# Substitutions in an antibody Fv modelled against a Chlamydiota anti-sigma factor antagonist

The target is an anti-sigma factor antagonist from Chlamydiota.

Target sequence: MELREEKSGKAVIFFLKGRLDSTSSPEVEKRILEVIGEAIKHILLDFSALDYISSAGIRILVHCHKELEKKGGEIFLVSVPKPIENVLYITGFLPYFKIFEGKTQALEALSS

Starting Fv, numbered sequentially along each chain: VH: EVKLQQSGAELVKPGASVKLSCTASGFTFTNYVAHWVKQRPGQGLEWIGRIIIDFEWEKYDPKFQGKATITVDMYSNIAYLRLTSLTSEDTAVYYCGRSIRGSGVFLWGAGTTVTVSS VL: DIELTQSPSSVPVTLGESVSISCRSSTSLLDRSGNDLLYWFLQRPGQSPQLLIYYGNNRASGVSDRFSGSGSGTDFTLRISRVEAGDFGVYYCLQGLSTPSTFGSGTKLEIK

The two are predicted to dock like this:
Amino acid sequence: MELREEKSGKAVIFFLKGRLDSTSSPEVEKRILEVIGEAIKHILLDFSALDYISSAGIRILVHCHKELEKKGGEIFLVSVPKPIENVLYITGFLPYFKIFEGKTQALEALSS
Amino acid sequence: EVKLQQSGAELVKPGASVKLSCTASGFTFTNYVAHWVKQRPGQGLEWIGRIIIDFEWEKYDPKFQGKATITVDMYSNIAYLRLTSLTSEDTAVYYCGRSIRGSGVFLWGAGTTVTVSS
Amino acid sequence: DIELTQSPSSVPVTLGESVSISCRSSTSLLDRSGNDLLYWFLQRPGQSPQLLIYYGNNRASGVSDRFSGSGSGTDFTLRISRVEAGDFGVYYCLQGLSTPSTFGSGTKLEIK
């Protein structure tokens, strides 16, 4: 798992590459929670290079989303590959996340 | 014998609080989404909120923010609705419902009548 | 919030007749997987609501084939063939696409 972050105005964008599974999830969660602790309210997760997501990966997405909602923010998913989207669909979590084709569309949604 | 058992009717005074319960029977509640719905006398249905039970992830209609709190006891298979600062506008039947995440299947409880009277 | 408009508000019906009830959504209810997240319920007098149709056109288990759902996107119809005494009550549509979930105002089916 490779994780890169980029600040964009009021948002932080995380780029995930590889697998979000029981091995990688704790570090990804830690990095996202640190950003939430810095009073950032808008987080974009770019999944364009994500190959796999497990139940452990979904759990940390939900946990981080809950914590951000407590501060009046939310998480957007960006550039979600079809296999990953299908996992979210089969597990029933797809409706609980806002998904955008790219970061431009996601950032435009924040200014509305 | 899959059903939702709701707690009995409540007669309460304005300004008080009440906590309603919804118990899963014949299934394990943990894997589902619990919903709460309000119906005032002679009126339609209003969605209050839901909780994704195993994640304890609640969400509310903004109209009920501060009025309603949804909680769960996963060990006992019970979902709760707490209503605070009761007024006559809170006199209603309160239904609990079950859905599967991402599924259209919806099971209803029989409802709990709350009457707020001075 | 997604607004659901039901019409008519009431409809008198003679036993054995067929009737159609409309539900219109302020925005498309089609999710990313191609499902319309629209539900139909019947509430008989003094009873809790009963699920009839899910995902726009799927009958719930144990529901008579006299009930059929149709439509997609923003316009949905519930058709009741050969109306029986047990069909009288108030019909509600519900959208499950966006939080808060919202109900239509109801259509009362009553004896002519």

All structures and binding effects described here are computed predictions, and none is an experimental finding.

## CDR-H2 and its neighbouring loops

The first variant carries heavy-chain K59Y, and its predicted target binding is greatly diminished. In the parent, this CDR-H2 lysine forms a salt bridge with target E69, whereas the tyrosine only grazes that glutamate. Light-chain R32 gains contact with target E85, but this apparently cannot make up for the lost charge pair.

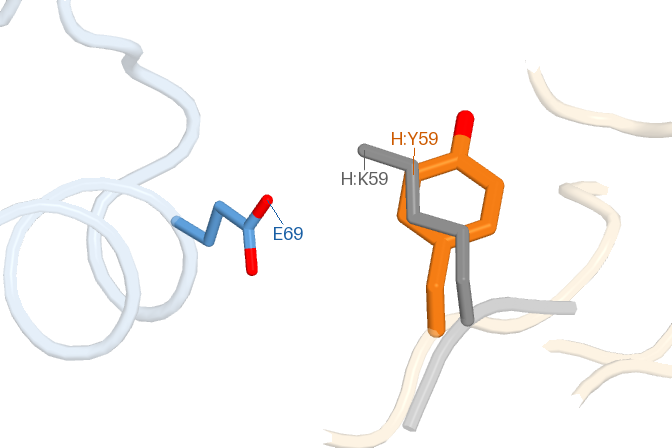
Heavy-chain K59Y beside target E69, with the old side chain in gray, the new one in orange and the target in blue. The close-ups each come from a single predicted structure, whose polar contacts are dashed; some don't hold up in repeat predictions, and the text doesn't count them.

After heavy-chain D54S, W57R and R101Y, the predicted affinity is far lower, and no reliable bound arrangement emerges. In the parent, D54 of CDR-H2 merely brushes target R59, but W57 covers target V62, H65, K66, E69 and Y96. R101, in CDR-H3, hydrogen-bonds to the backbone of target T91 and lies against target G92, F93 and Y96. Replacing two such well-connected residues plausibly explains the loss, although their effects cannot be separated.

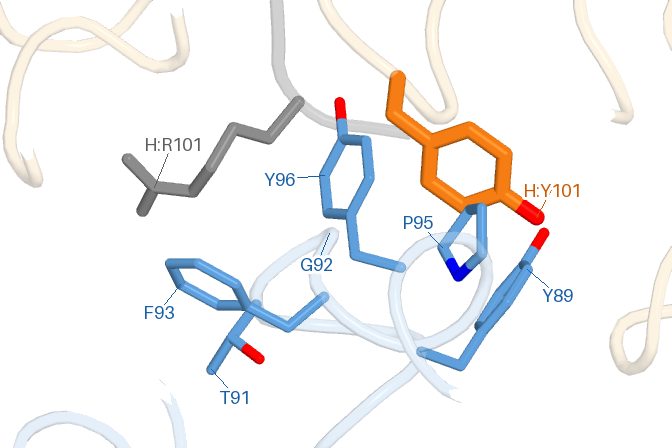
Heavy-chain R101Y, laid onto the parent's pose, with target Y89, T91, G92, F93, P95 and Y96.

With heavy-chain F55Y and G104P and light-chain S33I in place, the target is predicted to be engaged better than by the parent. In CDR-H2, Y55 keeps the phenylalanine's contacts with target R59, V62 and F93 and its backbone hydrogen bond to target K66. Position 104, in CDR-H3, has no persistent target contact as either residue. In CDR-L1, the serine touches target Y89, and the isoleucine also reaches target L94, a suitably nonpolar partner. Heavy-chain W57 gains target F97, and light-chain R32 gains contact with target E85. No single substitution can be credited, and all three pass into the new parent.

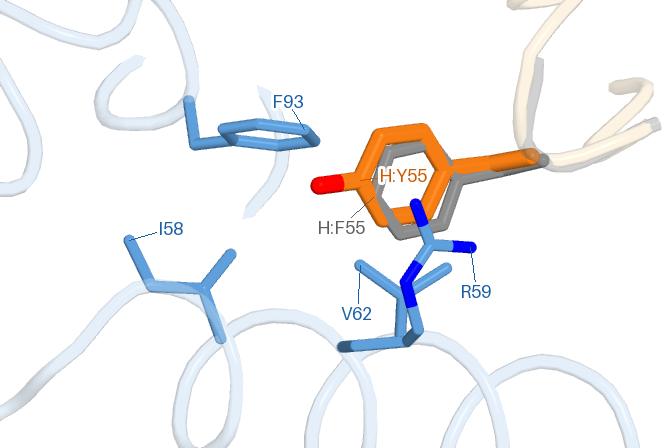
Heavy-chain F55Y among target I58, R59, V62 and F93.

The next variant combines heavy-chain R50K, Y55F and G102A, and its modelled grip on the target is looser than before. In CDR-H2, K50 keeps the arginine's contact with target Y96 and adds a hydrogen bond to it, while F55 matches the tyrosine's contacts. In CDR-H3, A102 loses the glycine's backbone hydrogen bond to target Y96 and only skims target I90 and G92. Heavy-chain E56, W57 and R101 also lose contacts with target K66, F97 and Y96, respectively. The change at 102 is a plausible cause but is not isolated here, and the parent is retained.

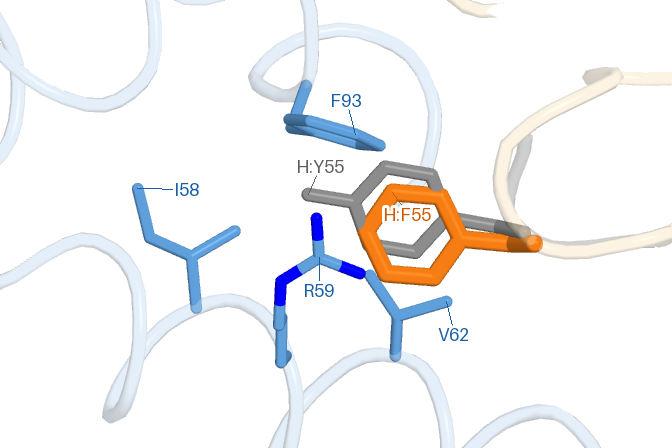
Heavy-chain Y55F among target I58, R59, V62 and F93.

## CDR-L1 and CDR-H3

Variant light-chain N35W is predicted to behave as a compromised binder. Like the asparagine, the CDR-L1 tryptophan hydrogen-bonds to target Y89, and it also rests against that residue. However, heavy-chain R50 loses contact with target Y96. The bulky indole may shift the Fv enough to cost more elsewhere than it gains locally.

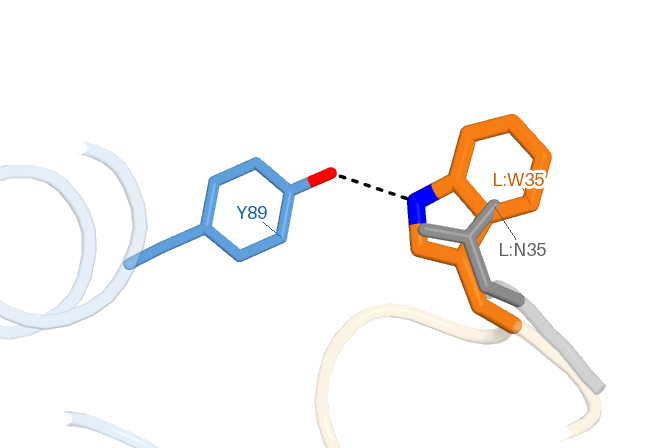
Light-chain N35W beside target Y89.

Heavy-chain G102R gives a variant with diminished predicted binding. The arginine lies against target G92, but the glycine's backbone hydrogen bond to target Y96 disappears, as it does in the alanine-containing variant. Glycine may permit a backbone conformation, or a close approach, that a side chain prevents.

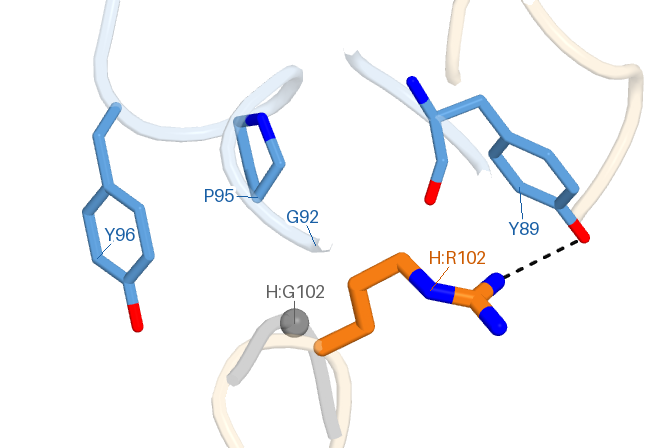
Heavy-chain G102R with target Y89, G92, P95 and Y96.

After heavy-chain I100P, the computed affinity for the target is higher. Neither residue makes lasting contact with the target from this CDR-H3 position. Nearby, heavy-chain G102 gains a backbone-to-backbone hydrogen bond with target G92, while heavy-chain R101 loses contact with target Y96. Proline restricts backbone rotation, so it may hold the loop in a shape suited to binding. I100P is carried forward.

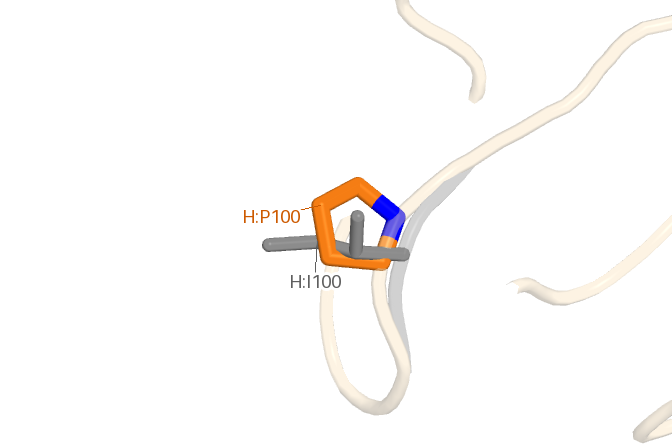
Heavy-chain I100P, with no target residue close enough to be drawn.

## Heavy-chain position 55 and the base of CDR-H3

With heavy-chain Y55I in place, the modelled engagement of the target is far worse than the parent's. Isoleucine still touches target V62 and F93 and keeps the backbone hydrogen bond to target K66, but it no longer reaches target R59. Heavy-chain W57 also loses target F97. Hydrophobicity alone seems insufficient here, perhaps because a flat ring can span both the arginine and its nonpolar neighbours.

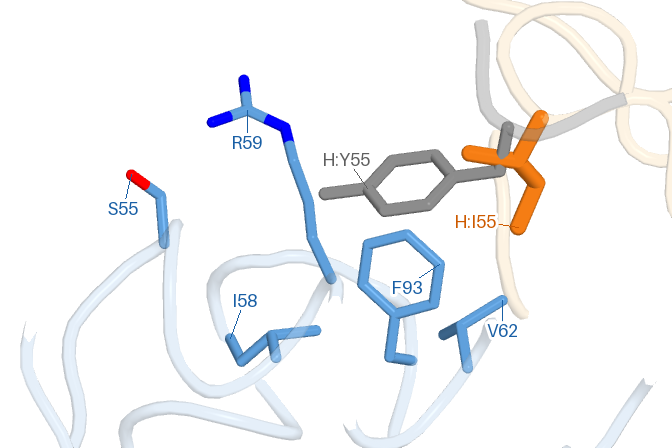
Heavy-chain Y55I with target S55, I58, R59, V62 and F93.

The heavy-chain Y55A variant's predicted grip is much looser than the parent's. Alanine retains only the backbone hydrogen bond to target K66 and gives up target R59, V62 and F93. Heavy-chain W57 again loses target F97, and light-chain R32 loses a salt bridge with target E101. The ring thus appears to matter both directly and in seating the rest of the interface.

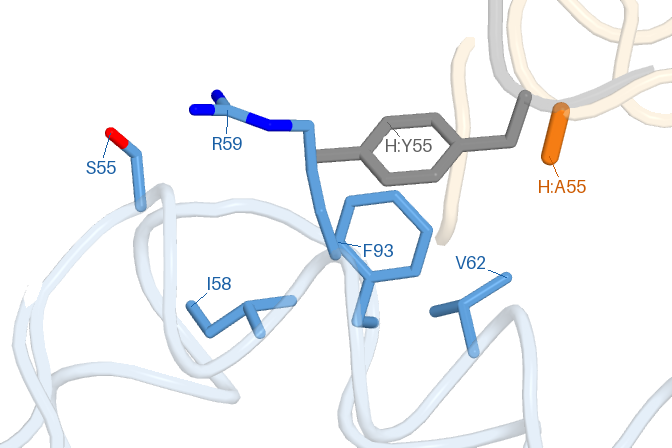
Heavy-chain Y55A with target S55, I58, R59, V62 and F93.

Variant heavy-chain F106D behaves as an improved binder in the predictions. Neither side chain at this CDR-H3 position makes steady contact with the target. Elsewhere, heavy-chain D54 forms a salt bridge with target R59, and heavy-chain R101 regains target Y96. The effect is presumably indirect, perhaps through loop conformation, and the contacts do not reveal how it arises. This variant becomes the parent.

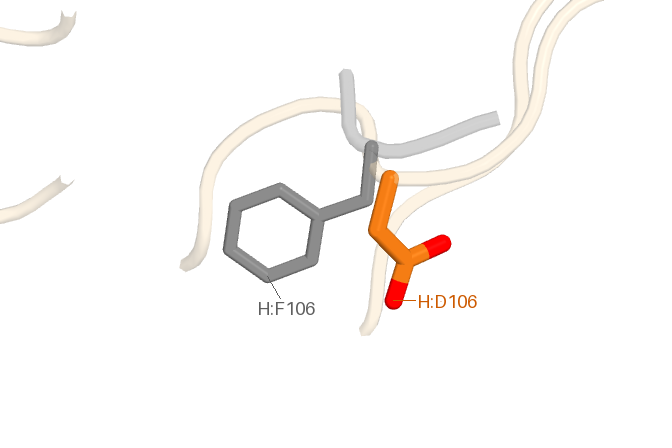
Heavy-chain F106D, with no target residue near enough to be shown.

## The contacts of CDR-L1 and CDR-H2

In the light-chain I33R variant, predicted target binding is essentially preserved. The parent's isoleucine touches target E85, Y89 and L94. Arginine keeps the latter two contacts, forms a salt bridge with target E85 and hydrogen-bonds to target N86. It also brings its positive charge near target K82, and light-chain N35 loses its hydrogen bond to target Y89. Gains and costs appear to cancel, and the parent keeps I33.

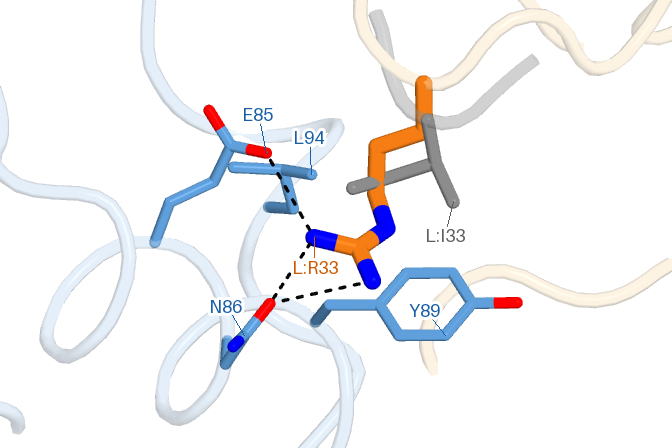
Light-chain I33R with target E85, N86, Y89 and L94.

After heavy-chain W57L, the predicted affinity is much lower. The tryptophan spans target V62, H65, K66, E69, Y96 and F97 and hydrogen-bonds to E69, whereas leucine reaches only H65 and K66. This site appears to need the indole, which is broad enough to bridge the target's helical face and its aromatic residues and has an NH to offer the glutamate.

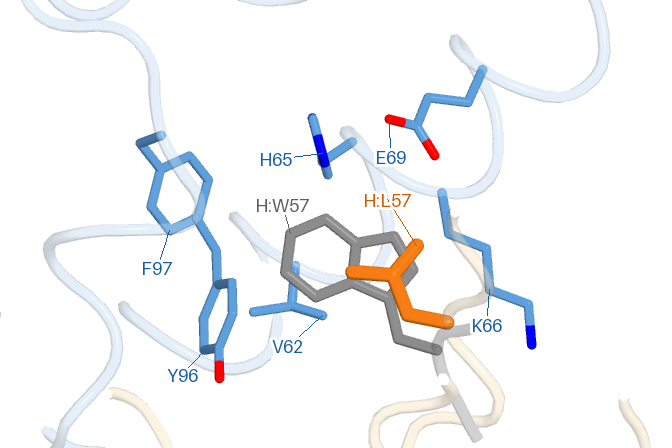
Heavy-chain W57L with target V62, H65, K66, E69, Y96 and F97.

With heavy-chain D54G in place, the target is predicted to be engaged about as well as by the parent. The aspartate's salt bridge with target R59 gives way to a marginal contact. That charge pair therefore seems to contribute little, and it is unlikely to be the main explanation for the gain from heavy-chain F106D. D54 is retained.

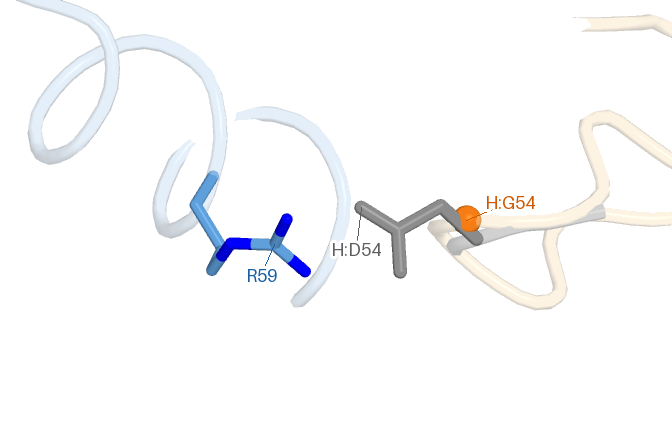
Heavy-chain D54G beside target R59.

The light-chain I33V variant's computed grip is no tighter or looser than before. Valine contacts target E85, Y89 and L94 just as isoleucine does, so the extra carbon appears dispensable. Together with the arginine result, this suggests a tolerant position where side chains of different lengths can cover target Y89 and L94. The parent is unchanged.

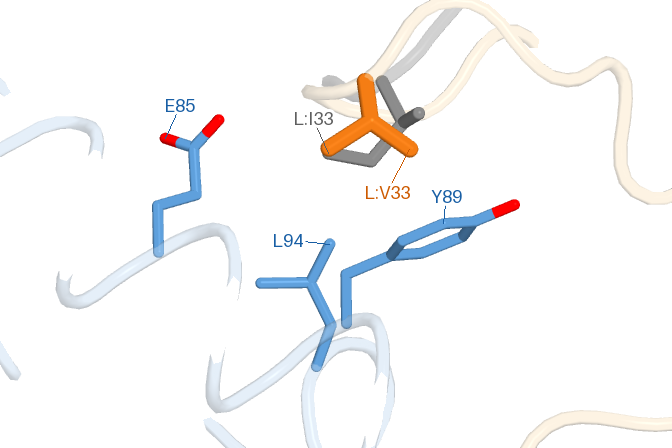
Light-chain I33V with target E85, Y89 and L94.

## The central residues of CDR-H3 and CDR-H2

Variant heavy-chain G102I is predicted to behave as a severely compromised binder. Isoleucine touches target Y89, G92 and P95, but position 102 again loses its backbone hydrogen bond to target Y96. Heavy-chain R101 picks up a backbone hydrogen bond to that residue, while light-chain I33 loses target E85. The branched side chain probably distorts the loop's fit in a way that its new contacts cannot repay.

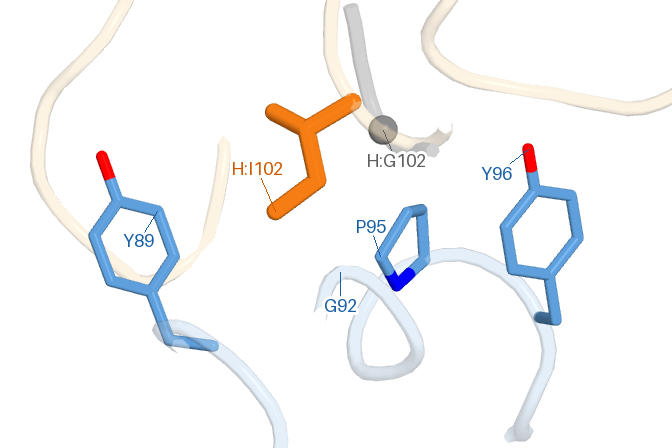
Heavy-chain G102I with target Y89, G92, P95 and Y96.

Heavy-chain Y55K yields a variant whose predicted binding is sharply diminished. The tyrosine lies across target R59, V62 and F93, whereas the lysine variant cannot be placed on the target with confidence. Lysine lacks the ring and would put a positive charge near target R59 and a nonpolar patch, any of which could contribute.

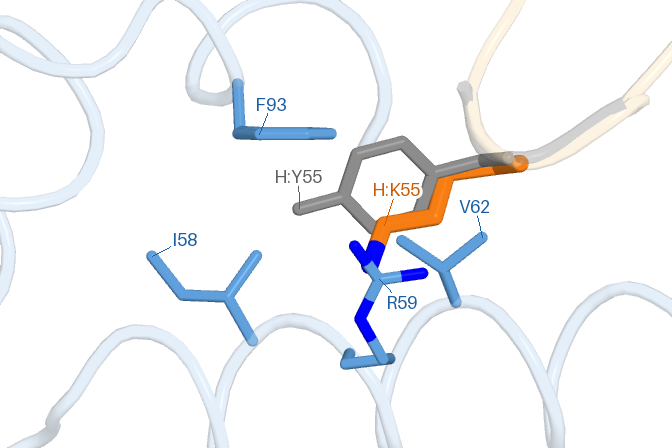
Heavy-chain Y55K, laid onto the parent's pose, with target I58, R59, V62 and F93.

After heavy-chain E56S, R101Y and G102H, the predicted affinity is far lower, and the model finds no dependable binding mode. In the parent, E56 of CDR-H2 and G102 make backbone hydrogen bonds to target K66 and Y96, respectively, and R101 engages target T91, G92, F93 and Y96. The result fits the apparent need for glycine at 102, but no substitution is isolated. Both variants containing R101Y fare poorly, although each carries another likely liability.

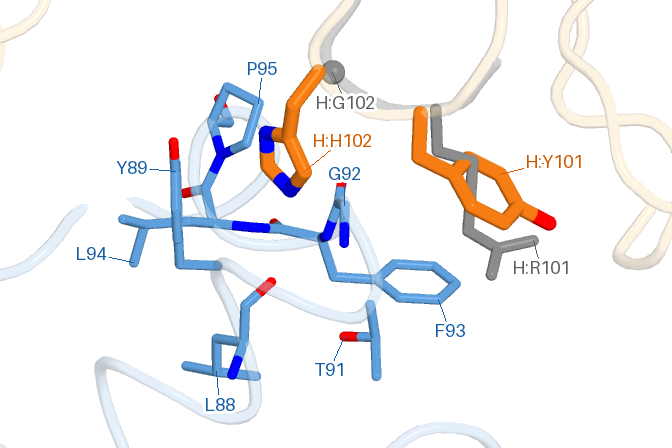
Heavy-chain R101Y and G102H, laid onto the parent's pose, with target residues including Y89, T91, G92, F93 and P95.

## The complete interface

The best design overall carries heavy-chain F55Y, I100P, G104P and F106D and light-chain S33I. It is predicted to bind far better than the starting Fv, and its interface is modelled with confidence.

Final Fv: VH: EVKLQQSGAELVKPGASVKLSCTASGFTFTNYVAHWVKQRPGQGLEWIGRIIIDYEWEKYDPKFQGKATITVDMYSNIAYLRLTSLTSEDTAVYYCGRSPRGSPVDLWGAGTTVTVSS VL: DIELTQSPSSVPVTLGESVSISCRSSTSLLDRIGNDLLYWFLQRPGQSPQLLIYYGNNRASGVSDRFSGSGSGTDFTLRISRVEAGDFGVYYCLQGLSTPSTFGSGTKLEIK

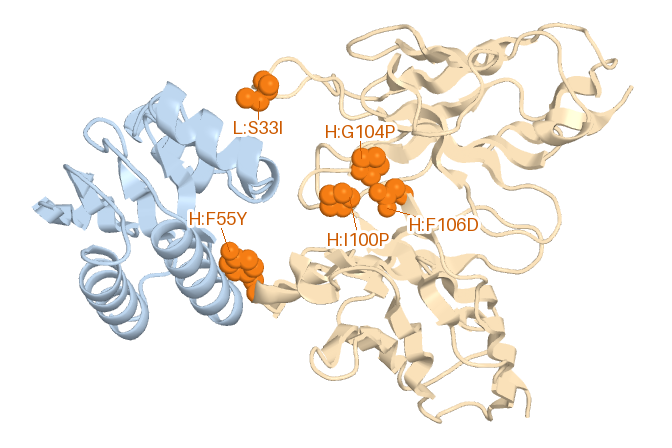
The whole final complex, with the target in pale blue, the binder in pale orange and the side chains that differ from the start as orange spheres.

The predictions favor an interface anchored by CDR-H2 on the target helix bearing R59, V62, H65, K66 and E69. They call for an aromatic ring at heavy-chain 55, with tyrosine in the best design, tryptophan at heavy-chain 57, and a positive residue at heavy-chain 59 to pair with target E69. The salt bridge from heavy-chain D54 appears optional.

Against the target stretch from T91 to Y96, they favor glycine at heavy-chain 102 and, less certainly, arginine at 101, while heavy-chain R50 and I52 also lean on target Y96. Proline at heavy-chain 100 and aspartate at 106 improve predicted binding without steady target contact, probably by shaping CDR-H3. In CDR-L1, R32 pairs with target E85 and E101, position 33 accepts isoleucine, valine or arginine, and asparagine is preferred to tryptophan at 35.

The predictions argue against replacing the rings at heavy-chain 55 and 57 with aliphatic or charged side chains, removing the charge at heavy-chain 59, or adding a side chain at heavy-chain 102. On this target, extra local contacts bring no predicted gain when they come at the expense of existing ones.